Designing a minibinder against an ArsR family regulator

A tryptophan, set among helical leucines and glutamates, is the most distinctive residue of this site on an ArsR family transcriptional regulator from Pseudomonadota. All structures here are predicted, and each outcome rests on a computed assessment of the interface, not a measurement.

Target sequence: MPNADDPLSTIFAALADPTRRAILARLSESDAPVSELARPFDISAPAISRHLRVLADAGLIEREINARWRICHLRPGALRDAHGWLETYRQLWEGNLDRLVAFVEQTESETAVTHRKKGTKS

Starting binder sequence: SAAAIVAQFAALLAVRRLIDRIFPPSPEERRRRRRRNEGRIRRMERLAGRFPELPPEVRAEFERLARALRRS

A model of the two together, with the target as the first chain:
């Protein structure tokens, strides 16, 4: 998984940040200028520019260079690739959660058995 | 660790929600997901509500995950 040159790893690294996910969610509604993308987060122009650069490098967005206003567009292909990977490994992730739940249920069962024993009250 | 499993799963659900906004699932797919998750949700909710020795932080995590799965 952690190959530095792996395009899928680059996509997931970009998606790990909640601000970048919120930017992508906004762009899923419509294209937007950089100033509009920055507004909900109350962050500086350099800070939003860094997020947009990471997203663009991952292939998740595209920016118009020649426009009077810098407009960002969602590029859904990279997200489609991330989706495919998540679905391929869905059983693994669900299995991990199911194993945790089963472990807690076993602990509950063992606790109930302990409570029924007449142990050392005396 | 239980915290790592929960955090990892929560992150995956956040990405899934983003993908669903862009590639909305069909009604049939929504029903399949709901059926697949229904047992899982009920088990976590039962443990959170009816296992008094459950550590409070694990109880909070199970409640959070169950809510997230109902929304996914």
């Amino acid at each position: 998984m952690p190959n530095a040159d792996d395009p899928l790893s680059t996509i997931f690294a970009a998606l790990a940040d909640p601000t970048r996910r919120a930017i992508l969610a906004r762009l899923s509604e419509s294209d937007a200028p950089v100033s509009e993308l920055a507004r909900p987060f109350d962050i500086s122009a350099p800070a939003i520019s860094r997020h947009l650069r990471v997203l663009a490098d991952a292939g998740l967005i595209e920016r118009e260079i020649n426009a009077r206003w810098r407009i960002c567009h969602l590029r859904p292909g990279a997200l489609r690739d991330a989706h495919g990977w998540l679905e391929t490994y869905r059983q693994l992730w669900e299995g991990n959660l199911d194993r945790l739940v089963a472990f807690v249920e076993q602990t509950e069962s063992e606790t109930a058995v302990t409570h029924r024993k007449k142990g050392t009250k005396s | 660790s239980a915290a790592a499993i929960v955090a990892q799963f929560a992150a995956l659900l956040a990405v899934r929600r983003l993908i669903d906004r862009i590639f909305p699932p069909s009604p049939e797919e929504r029903r399949r997901r709901r059926r697949r998750n229904e047992g899982r949700i009920r088990r976590m909710e039962r443990l959170a509500g009816r296992f008094p020795e459950l550590p409070p932080e694990v109880r909070a995590e199970f409640e959070r995950l169950a809510r997230a799965l109902r929304r996914s």

The binder has three helices and 72 residues. Each round makes replacements in the reference, the best design so far, and is compared with it. Replacements always name binder residues, and since they come in groups, individual effects are inferred.

Round 1 pairs Leu13Tyr in helix 1 with Arg32Glu in helix 2, and ranks far higher. Leu13 has no steady contact, whereas tyrosine packs against target Trp93 and Glu94 and hydrogen bonds to the glutamate. A ring tipped with a hydroxyl suits these aromatic and acidic neighbors. Position 32 makes no lasting contact either way, so tyrosine is the likelier cause. Both replacements enter the reference.

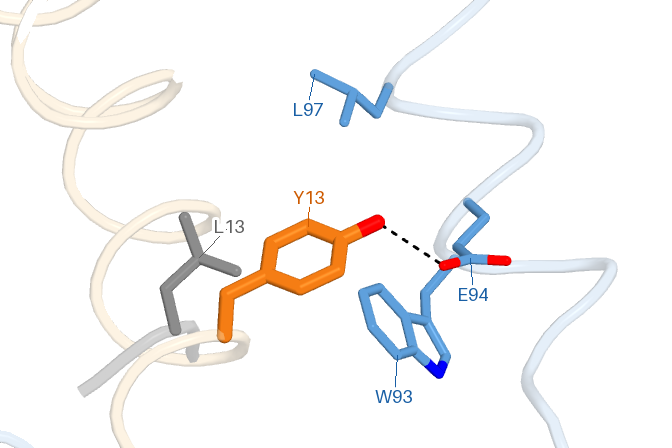
Leu13Tyr beside target Trp93, Glu94 and Leu97, with the old side chain gray, the new one orange and target residues blue. The close-ups each come from a single predicted structure, whose polar contacts are dashed; the text counts only contacts that most of the models share.

In round 2, Val15Tyr in helix 1 and Arg50Gln are expected to reduce affinity greatly. Valine rests on target Leu15, but tyrosine shifts to target Leu86, and neighboring binder residues lose their packing on target Arg21, Ala25 and Ala82. The large ring may push the helix out of place. Position 50 only grazes target Glu108 in either form.

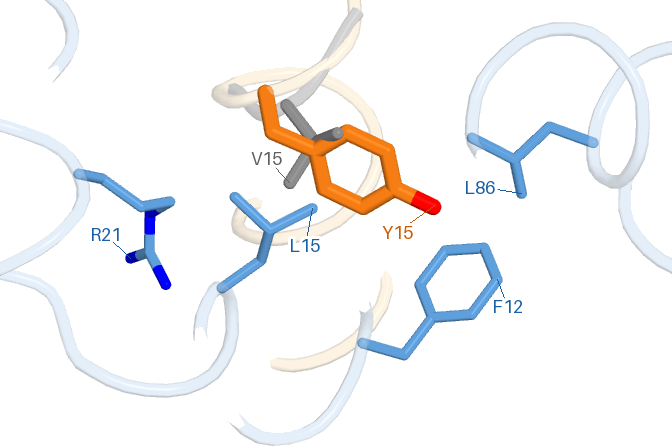
Val15Tyr with target Phe12, Leu15, Arg21 and Leu86.

Round 3 brings Ile5Gln and Val15Ile, both in helix 1, and ranks higher. Isoleucine keeps target Leu15 and also reaches target Phe12, suggesting room for slightly more hydrocarbon. Gln5 packs on target Leu100, which Ile5 only brushes. Either could contribute, and both are kept.

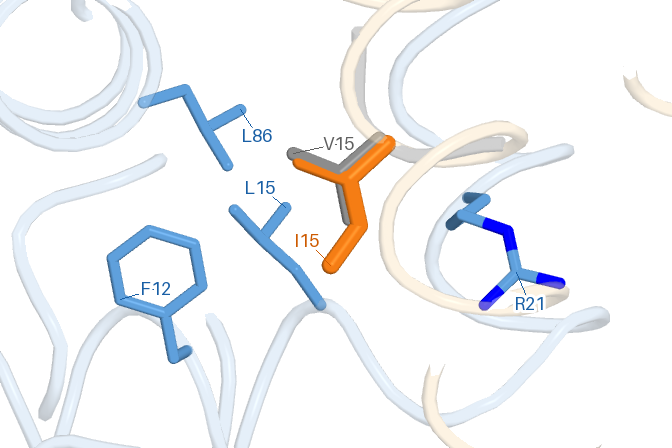
Val15Ile with target Phe12, Leu15, Arg21 and Leu86.

Ala11Asn and Arg16Ser, in helix 1, rank lower in round 4. Binder Arg16 forms a salt bridge with target Glu94, while the short, neutral serine hydrogen bonds to target Arg90 instead, probably a poor exchange. Asn11 adds only faint contact with target Ala16 and Arg21. Neither is kept.

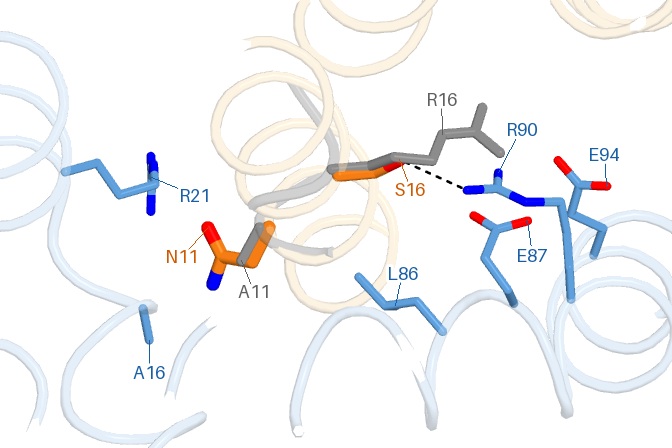
Arg16Ser and Ala11Asn with target Ala16, Arg21, Leu86, Glu87, Arg90 and Glu94.

Round 5 combines Phe9Gln in helix 1 with Gly49Ala in helix 2, and ranks far lower. In the reference, Phe9 lies against target Trp93, Asn96, Leu97 and Leu100, while Gly49 has no steady partner. The variant cannot be placed reliably, plausibly because a polar amide cannot substitute for a ring on this largely hydrophobic patch.

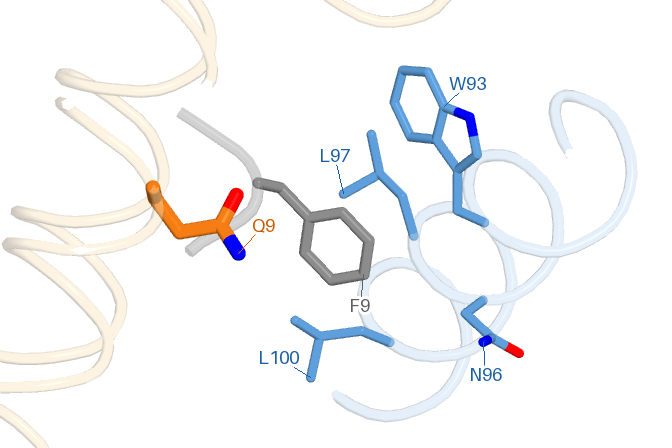
Phe9Gln, laid onto the reference pose, with target Trp93, Asn96, Leu97 and Leu100.

Round 6, with Glu53Gln in a loop and Phe62Leu in helix 3, is expected to reduce affinity. Glu53 packs on target Thr111, but glutamine merely skims target Glu108. The smaller Leu62 loses the phenylalanine's contact with target Val104. Either loss could loosen this end of the interface.

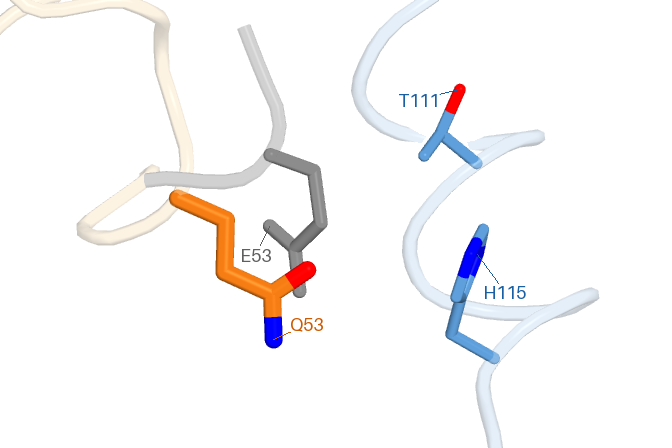
Glu53Gln with target Thr111 and His115.

In round 7, Ala11Asn returns with the helix 2 replacements Glu29Arg and Met44Ile, and the combination is expected to enhance affinity. Binder Glu29 sits near the like charge of target Glu87, and arginine turns that pairing into a salt bridge, the most plausible source of the gain. Ile44 packs on target Val101 as methionine does, and Asn11 remains peripheral. All three are carried forward.

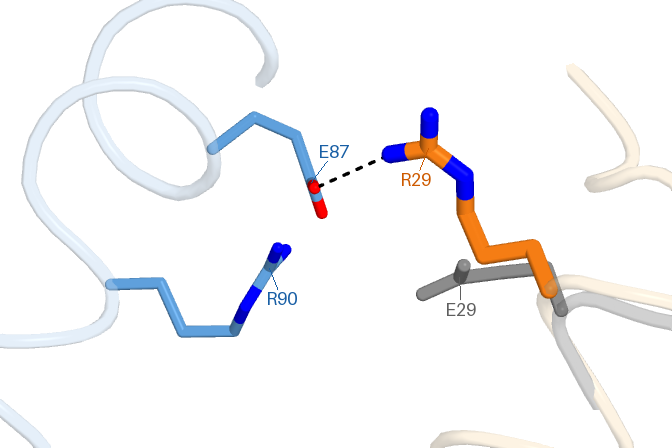
Glu29Arg with target Glu87 and Arg90.

Round 8 tries Val6Tyr, Ile19Asn and Arg21Leu along helix 1, and ranks far lower. In the reference, Val6 grazes target Leu100, Ile19 packs on target Ala82 and His83, and binder Arg21 rests on target Ala25 while pairing with target Glu29. No dependable pose emerges for the variant. Making position 19 polar and removing a salt bridge may both hurt, and a bulky Tyr6 could too.

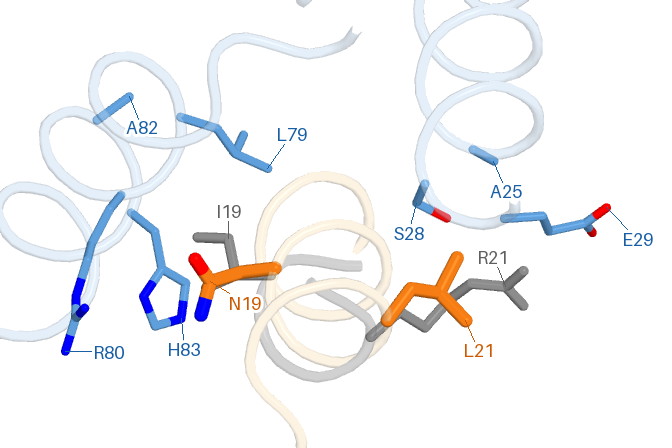
Ile19Asn and Arg21Leu with target Ala25, Ser28, Glu29, Leu79, Arg80, Ala82 and His83.

With Ala14Ser in helix 1 and Phe23Trp in the following loop, round 9 ranks about level. Serine keeps alanine's contact with target Arg21, and tryptophan covers target Pro76, Leu79 and Arg80 just as phenylalanine does. The larger ring seems tolerated but finds no new partner. The reference stands.

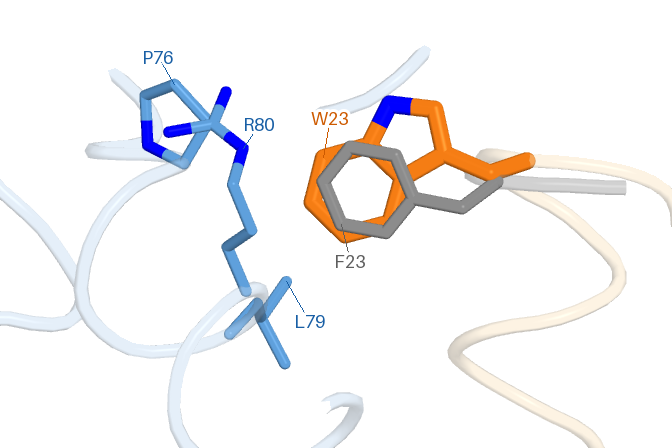
Phe23Trp with target Pro76, Leu79 and Arg80.

Ile15Phe in helix 1 and Phe51Asn in the loop after helix 2 rank lower in round 10. Phe15 adds target Ala16 and Arg21 to isoleucine's partners, though binder Leu12 loses target Phe12. Asn51 hydrogen bonds to target Glu108 but gives up the ring's packing on target Val104, Thr107 and Thr111. That loss may outweigh the new contacts, or a ring may fit poorly at position 15.

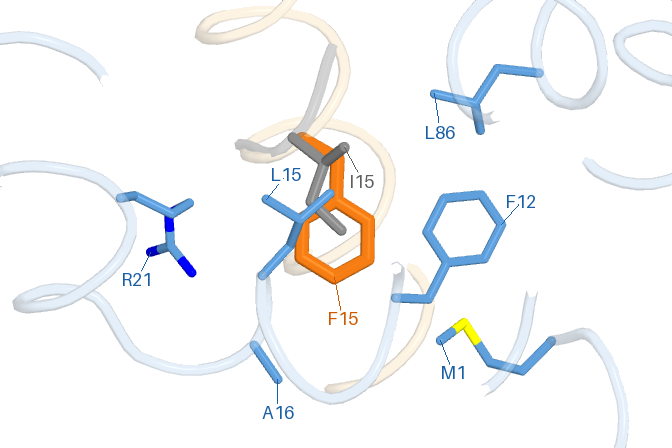
Ile15Phe with target Met1, Phe12, Leu15, Ala16, Arg21 and Leu86.

For round 11, Phe9Asn, Phe23Tyr and Arg33Tyr are expected to reduce affinity sharply. The variant has no trustworthy pose. It lacks Phe9's ring beside target Trp93 and the helix 2 salt bridge from Arg33 to target Glu87, and it adds a hydroxyl to the ring facing target Pro76. Given round 5, a polar residue at position 9 is the leading suspect.

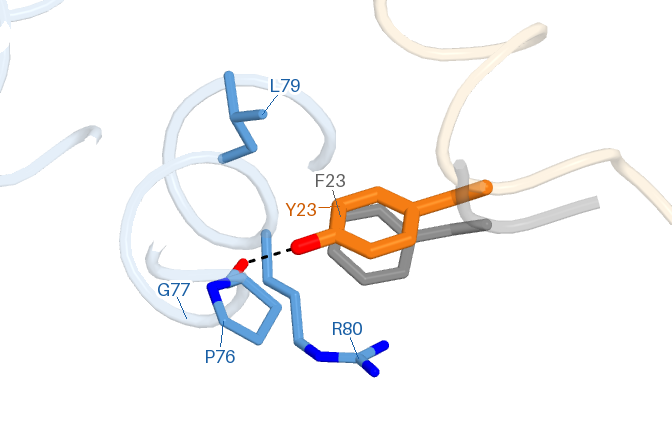
Phe23Tyr with target Pro76, Gly77, Leu79 and Arg80.

Round 12 introduces Arg21Gln, Arg33Ala and Leu47Met, and ranks lower. The neutral replacements remove salt bridges to target Glu29 and Glu87, respectively. In helix 2, Met47 preserves leucine's packing on target Val104 and Glu105, so the missing charges are the likelier explanation.

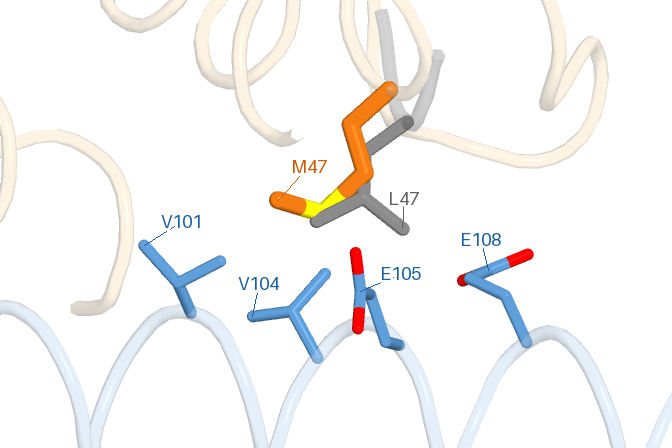
Leu47Met with target Val101, Val104, Glu105 and Glu108.

Leu47Met recurs in round 13 beside Phe23Val and Asn37Asp, and this design also ranks lower. Val23 touches target His83 but abandons the patch at target Pro76, Leu79 and Arg80. In helix 2, Asp37 puts a negative charge near target Glu94, which asparagine only brushes. Met47 again keeps its contacts, pointing to lost packing and charge repulsion from the other two.

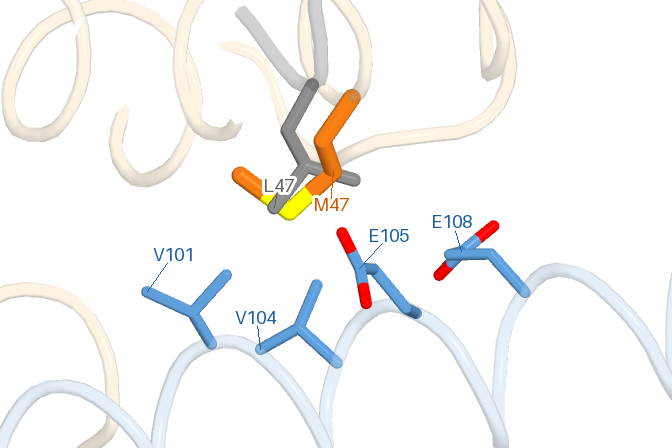
Leu47Met among target Val101, Val104, Glu105 and Glu108.

A large drop in predicted affinity follows Tyr13Gln and Arg40Gln in round 14. Gln13 loses tyrosine's packing on target Trp93, Glu94 and Leu97, along with its hydrogen bond. In helix 2, Gln40 still touches target Leu97 but lacks arginine's salt bridges to target Glu94 and Asp98. Binder Phe9 also slips off target Asn96, Leu97 and Leu100, suggesting that these residues hold the central patch together.

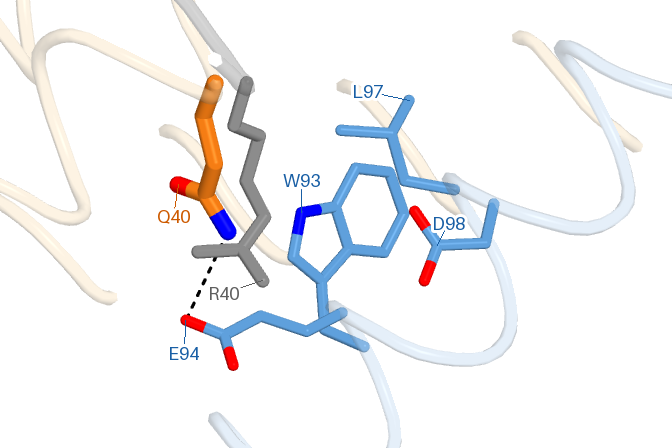
Arg40Gln with target Trp93, Glu94, Leu97 and Asp98.

Round 15, Phe9Ile with Ile19Leu, ranks lower. Of the ring's partners, Ile9 retains only target Leu97, whereas Leu19 keeps target Ala82 and His83 and adds target Leu79. Hydrophobicity alone therefore seems insufficient at position 9 without the reach of a ring.

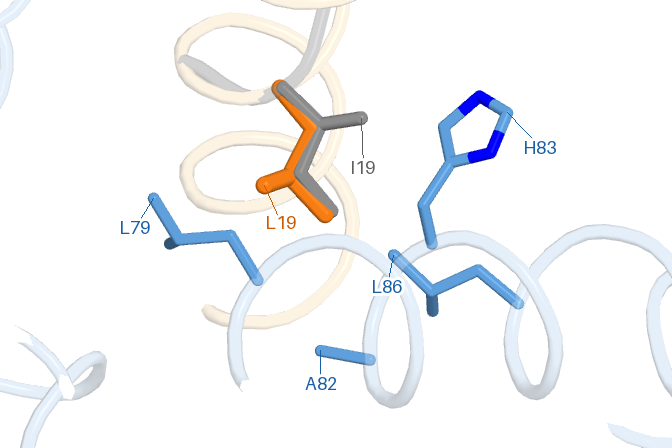
Ile19Leu with target Leu79, Ala82, His83 and Leu86.

In round 16, Leu12Ala and Arg21Leu in helix 1 are expected to reduce affinity. Alanine still meets target Trp93 but is too short for leucine's other partners, target Met1, Phe12 and Leu86. Leu21 keeps target Ala25 but cannot pair with target Glu29. Both losses may count.

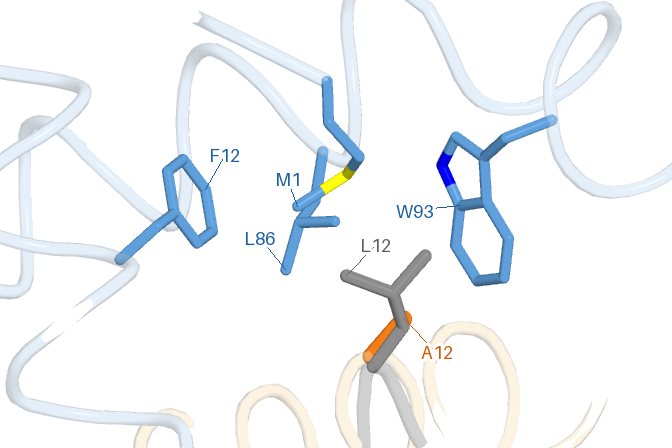
Leu12Ala with target Met1, Phe12, Leu86 and Trp93.

The best design is the one from round 7, carrying Ile5Gln, Ala11Asn, Leu13Tyr, Val15Ile, Glu29Arg, Arg32Glu and Met44Ile. It ranks far higher than the start, and its interface is predicted with confidence.

Final binder sequence: SAAAQVAQFANLYAIRRLIDRIFPPSPERRRERRRRNEGRIRRIERLAGRFPELPPEVRAEFERLARALRRS

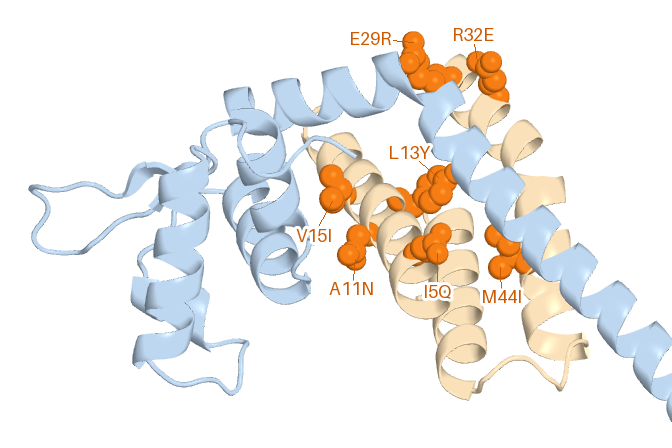
The final complex, with the target pale blue, the binder pale orange and side chains that differ from the start as orange spheres.

The predictions favor a binder that surrounds target Trp93 with phenylalanine at position 9, leucine at 12 and tyrosine at 13, the last also hydrogen bonding to target Glu94. Further along, they favor a modest aliphatic side chain such as isoleucine at binder position 15, a hydrophobic one at 19 and an aromatic ring at 23. Binder Phe51 and Phe62 cover the other end of the site, around target Val104.

The target's acidic residues appear to want arginines: binder position 21 for target Glu29, positions 29 and 33 for target Glu87, and position 40 for target Glu94 and Asp98. Although no replacement was tested alone, the predictions argue against neutralizing these arginines, placing acids near target Glu87 or Glu94, putting a ring at binder position 15, and making the main packing residues smaller or polar, especially binder Phe9.